Engineer: The target is the LytTR-type domain of BtsR, a transcriptional regulator from Salmonella typhi. The site spans helices, strands and neighboring loops.

Target sequence: IPCTGHSRIYLLQMDDVAFVSSRMSGVYVTSSEGKEGFTELTLRTLESRTPLLRCHRQFLVNMAHLQEIRLEDNGQAELILRNGLTVPVSRRYLKSLKEAIGL

Starting nanobody sequence: EVQLVESGGGVVQPGGSLRLSCAASGFTIRNRIMYWYRQAAGIERELIAYITKGDIAYYVDSVKGRFTISRDNSENTMYLQMNSLRAEDTGLYYCARIAFKPTSQPGRLRLSFHWGQGTLVTVSS

Analyst: All structures and binding effects here are computed rather than measured. Numbering is sequential along each chain, with no antibody scheme. The binder's CDR1 lies against target Ala100, CDR2 covers target Pro51, and CDR3 pairs backbone to backbone with target Gln67, Ile69 and Leu71.

Engineer: What does the first round, p.Tyr50Leu + p.Thr52Trp + p.Leu109Met, do?

Analyst: Predicted affinity is about unchanged, so the starting sequence remains the working design. Leu50 loses tyrosine's hydrogen bond to target Asn62, while Trp52 reaches target Leu53 and Ala100, possibly compensating. Met109 keeps leucine's contacts with target Ile69.

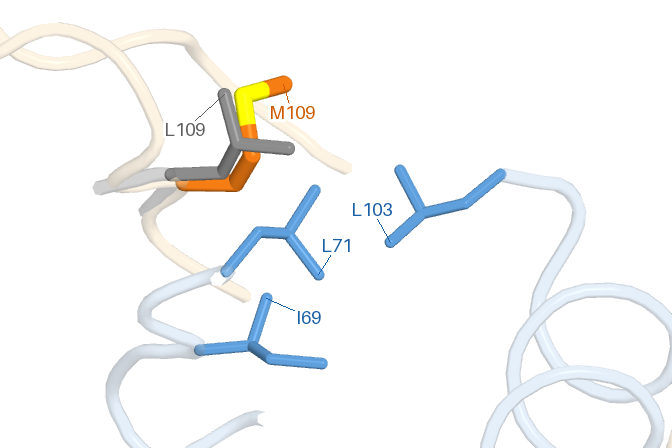
The p.Leu109Met substitution, old side chain gray and new orange, with target Ile69, Leu71 and Leu103 in blue. Each close-up shows one of several predicted models, with close polar atoms joined by dashes; the text goes by what most predictions agree on, which may be fewer bonds.

Engineer: And p.Arg32His + p.Leu109Asn?

Analyst: Predicted affinity falls sharply. No reliable bound arrangement emerges, so contacts cannot explain it. Polar asparagine may be a poor replacement for leucine against target Ile69, but losing binder Arg32 could also matter.

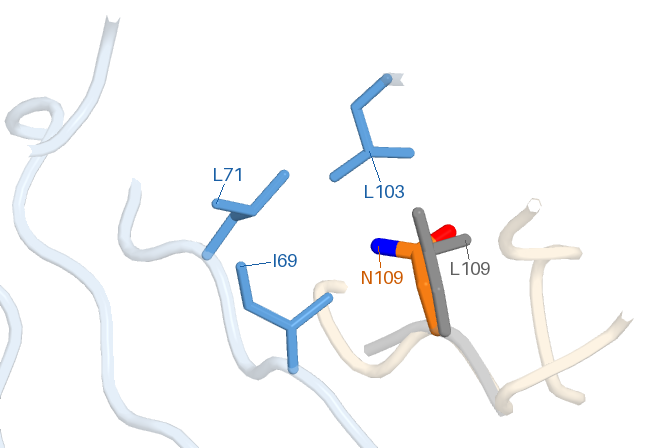
Binder p.Leu109Asn beside target Ile69, Leu71 and Leu103.

Engineer: What about p.Lys53Asn + p.Ala57Thr + p.Arg108Tyr?

Analyst: It comes out level in the prediction and is not kept. Tyr108 trades a salt bridge with target Glu68 for a hydrogen bond to target Arg70 and contact with target Ile80. Asn53 gives up a hydrogen bond to target Ser96 and rests on target Ala100. Position 57 stays peripheral.

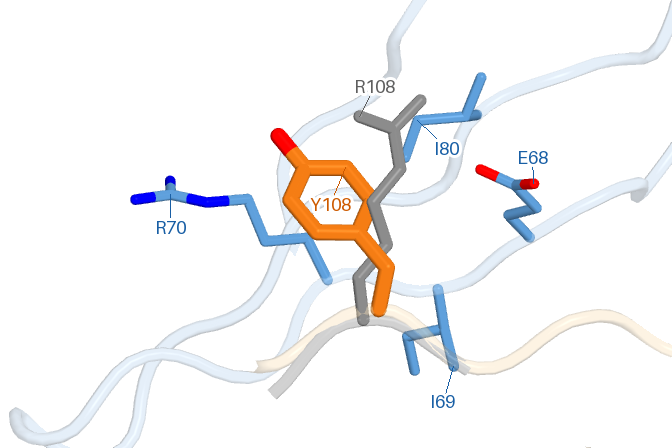
Binder p.Arg108Tyr with target Glu68, Arg70 and Ile80.

Engineer: How does p.Asn31Met + p.Gly107Val fare?

Analyst: It is predicted to impair binding, though the contacts do not show why. Position 31 still only grazes target Glu99 and Ala100, and Val107 keeps the backbone hydrogen bond to target Leu71.

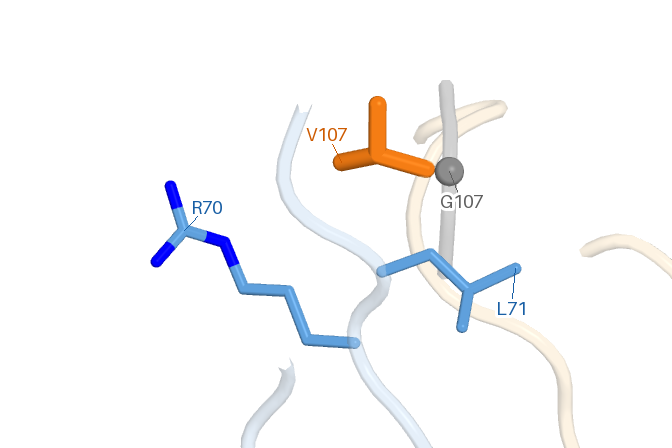
Binder p.Gly107Val near target Arg70 and Leu71.

Engineer: What follows from p.Tyr35Trp + p.Tyr58Phe?

Analyst: Predicted affinity rises, and this becomes the working design. Tyr35 in CDR1 has no stable partner, whereas the larger tryptophan reaches target Met63 and Ala64. Phe58 keeps tyrosine's contacts and adds target Ala64. Fuller nonpolar packing plausibly helps, though neither substitution is tested alone.

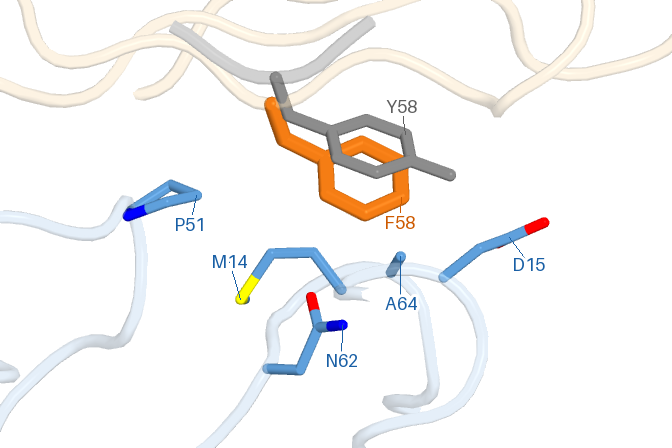
Binder p.Tyr58Phe with target Met14, Asp15, Pro51 and Ala64.

Engineer: On that background, p.Thr52Val + p.Phe100Ile + p.Arg108Ile?

Analyst: The computed effect is neutral, and the working design stays. Val52 loses target Leu53, Ile100 loses target Ile69, and Ile108 swaps the salt bridge for packing against target Glu68 and Arg70. A new salt bridge from binder Lys53 to target Glu99 may offset the losses.

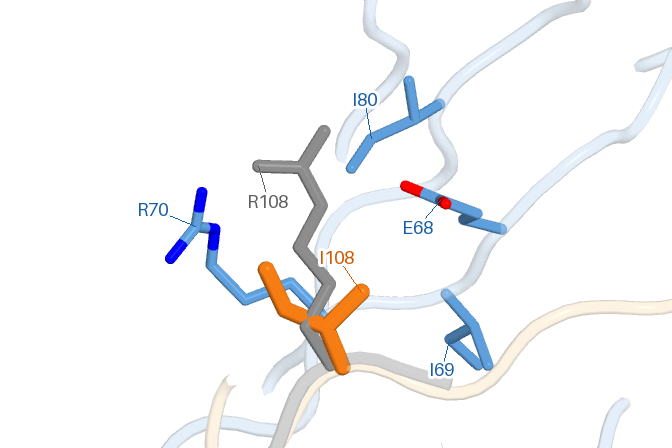
Binder p.Arg108Ile beside target Glu68, Arg70 and Ile80.

Engineer: And p.Ile33Leu + p.Thr52Ser?

Analyst: Predicted binding holds steady, and neither is adopted. Leu33 covers target Leu53, Met63 and Ala100 just as the equally sized isoleucine does. Ser52 loses target Leu53 but hydrogen-bonds to the backbone of target Pro51.

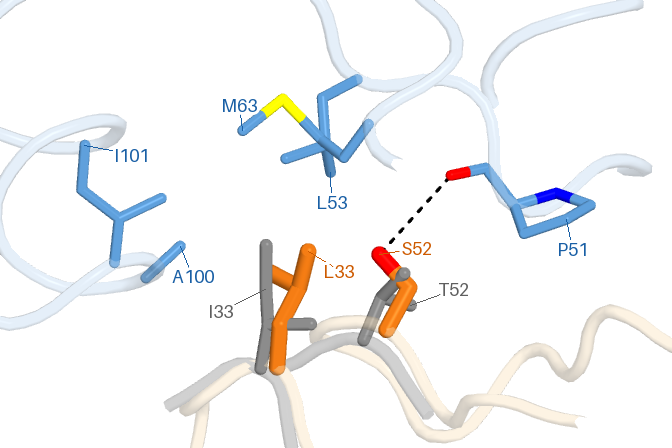
Binder p.Ile33Leu + p.Thr52Ser with target Pro51, Leu53, Met63 and Ala100.

Engineer: What does p.Trp35Tyr + p.Arg108Tyr give?

Analyst: It comes out behind in the prediction. Tyr35 merely brushes target Met63, and Tyr108 leaves target Glu68 for target Arg70 and Ile80. Since Tyr108 also appears in a neutral round, the missing tryptophan packing is a reasonable suspect, although both may contribute.

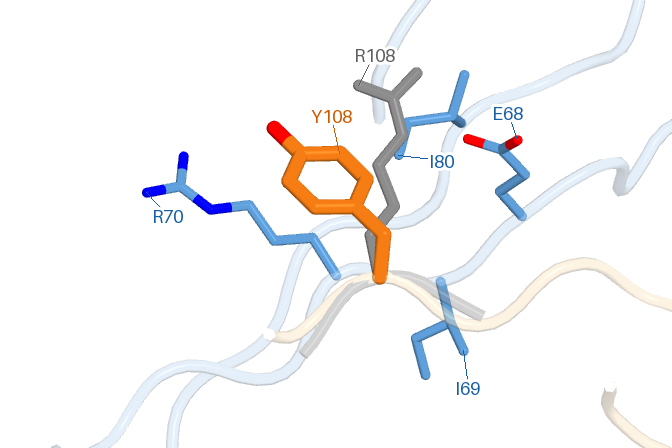
Binder p.Arg108Tyr near target Glu68, Arg70 and Ile80.

Engineer: How about p.Gly107Trp + p.Arg110Lys?

Analyst: It roughly ties in the prediction, leaving the working design in place. Despite its bulk, Trp107 preserves the backbone bond to target Leu71. Lys110 loses arginine's salt bridge to target Glu68, which may therefore be dispensable here.

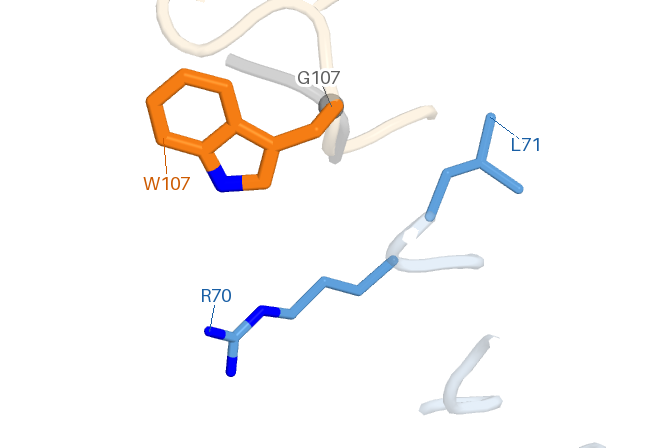
Binder p.Gly107Trp beside target Arg70 and Leu71.

Engineer: And p.Asn31His + p.Tyr50Gln + p.Leu111Gln?

Analyst: The set is computed to be unfavorable. His31 loses a hydrogen bond to target Glu99. Gln50 loses those to target Asn62 and the Met63 backbone, along with packing on target Ala64. Gln111 gains a bond to the backbone of target Leu66, apparently too little to compensate.

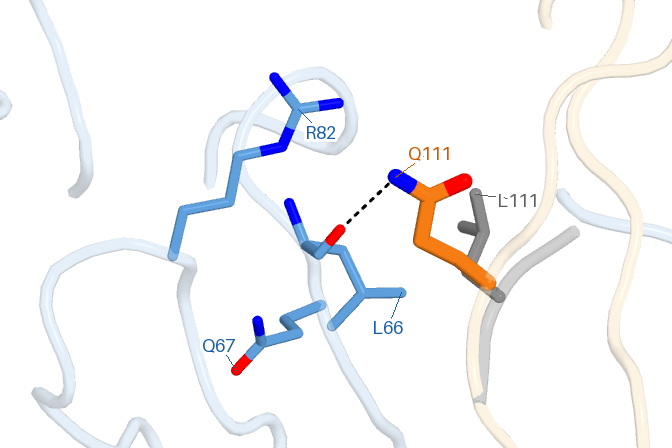
Binder p.Leu111Gln with target Leu66, Gln67 and Arg82.

Engineer: What happens with p.Ala57Tyr + p.Gly107Pro?

Analyst: Predicted affinity falls. Tyr57 hardly reaches the target. Pro107 keeps the backbone bond and adds contact with target Arg70, but neighboring binder Arg108 loses its salt bridge to target Glu68. Proline's rigid ring may strain the loop.

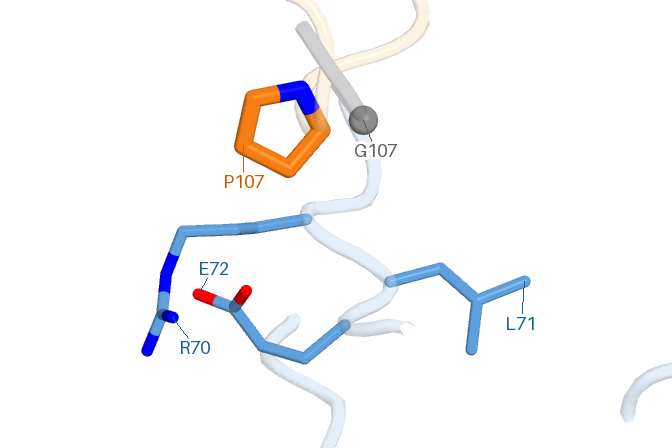
Binder p.Gly107Pro near target Arg70, Leu71 and Glu72.

Engineer: How does p.Arg108Tyr + p.Leu111Lys compare?

Analyst: It is slightly inferior by the score. Lys111 keeps leucine's contacts, hydrogen-bonds to the backbone of target Leu66 and lies against target Gln67. However, Tyr108 again forfeits the salt bridge, and binder Trp35 loses target Met63.

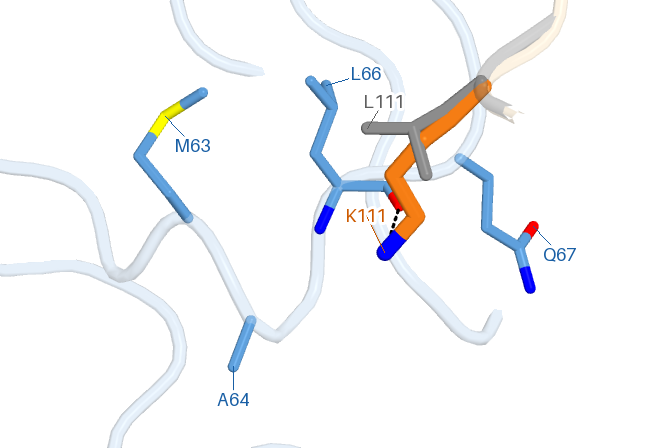
Binder p.Leu111Lys beside target Leu66 and Gln67.

Engineer: And p.Ile56Val + p.Leu111Lys?

Analyst: This is predicted to improve binding slightly and becomes the working design. Val56 still touches target Thr50 and Pro51. Lys111 makes the same gains, now with binder Arg108 intact. Lysine probably suits this spot because its carbon chain can pack while its amine reaches a backbone carbonyl.

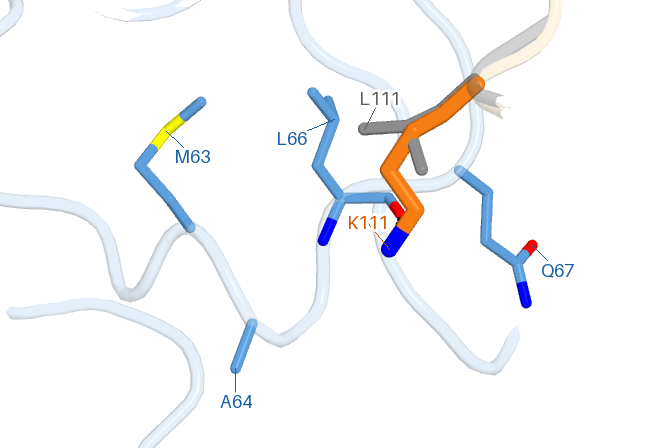
Binder p.Leu111Lys with target Met63, Ala64, Leu66 and Gln67.

Engineer: What about p.Arg32Met + p.Lys53Asn + p.Val56Ile?

Analyst: It comes out ahead in the prediction, and all three enter the working design. Met32 surrenders arginine's hydrogen bond to the backbone of target Glu99 and only skims the surface. Asn53 settles on target Ala100, whereas lysine scarcely engages. Ile56 extends to target Ser48, and binder Arg97 gains a hydrogen bond to the backbone of target Gly102. A closer CDR2 fit may explain the gain, but the credit cannot be divided.

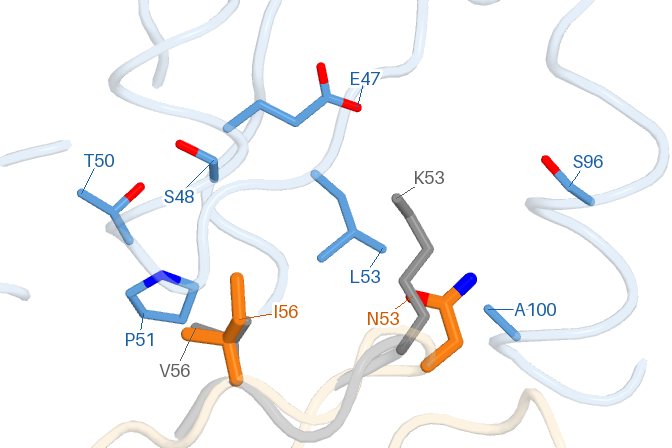
Binder p.Val56Ile + p.Lys53Asn with target Ser48, Thr50, Pro51, Ser96 and Ala100.

Engineer: And p.Met32Arg + p.Phe58Tyr + p.Lys111Leu?

Analyst: These reversions are computed to be unfavorable. Arg32 regains its hydrogen bond and Tyr58 forms one with target Asp15. But the bonds from binder positions 111 and 97 to target Leu66 and Gly102 disappear, and binder Asp61 sits near the like-charged target Asp15. Those costs seem to outweigh the gains.

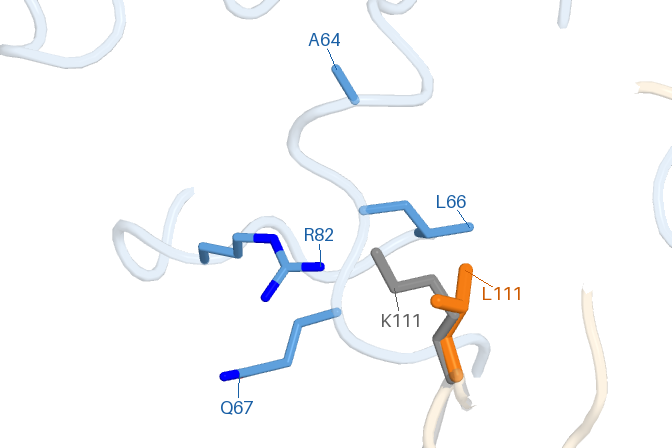
Binder p.Lys111Leu near target Ala64, Leu66 and Gln67.

Engineer: Which design is best overall?

Analyst: The one carrying p.Arg32Met + p.Tyr35Trp + p.Lys53Asn + p.Tyr58Phe + p.Leu111Lys. It comes out far ahead of the start in the prediction, with a confidently modelled interface.

Final sequence: EVQLVESGGGVVQPGGSLRLSCAASGFTIRNMIMWWYRQAAGIERELIAYITNGDIAFYVDSVKGRFTISRDNSENTMYLQMNSLRAEDTGLYYCARIAFKPTSQPGRLRKSFHWGQGTLVTVSS

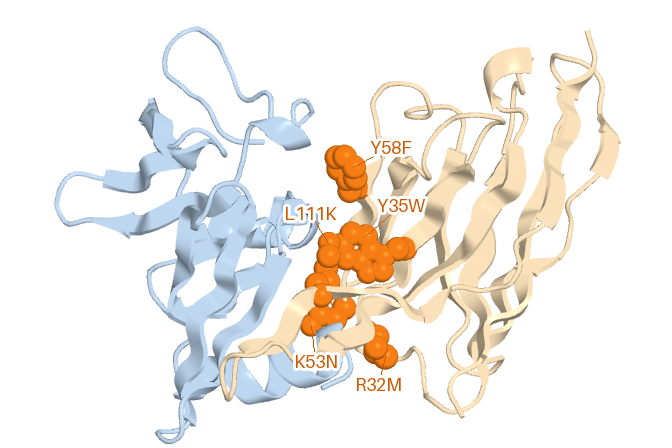
The final complex, target pale blue and binder pale orange, with side chains that differ from the start as orange spheres.

Engineer: So what does this target want from a binder?

Analyst: The predictions favor broad nonpolar contact beside a paired CDR3 backbone. On the binder, that means isoleucine or leucine at 33, tryptophan at 35 against target Met63 and Ala64, and Tyr50, Ile56 and Phe58 around target Pro51. Binder Ile98 and Phe100 cover target Ile101, and uncharged residues at 32 and 53 do well in combination.

Binder positions 107, 109 and 111 hold the target strand, with leucine or methionine at 109, lysine at 111, and arginines at 108 and 110 facing target Glu68, although each arginine is replaced in a neutral round. The predictions caution against asparagine at 109, glutamine at 50, valine or proline at 107, and tyrosine at 35, each judged only alongside other substitutions.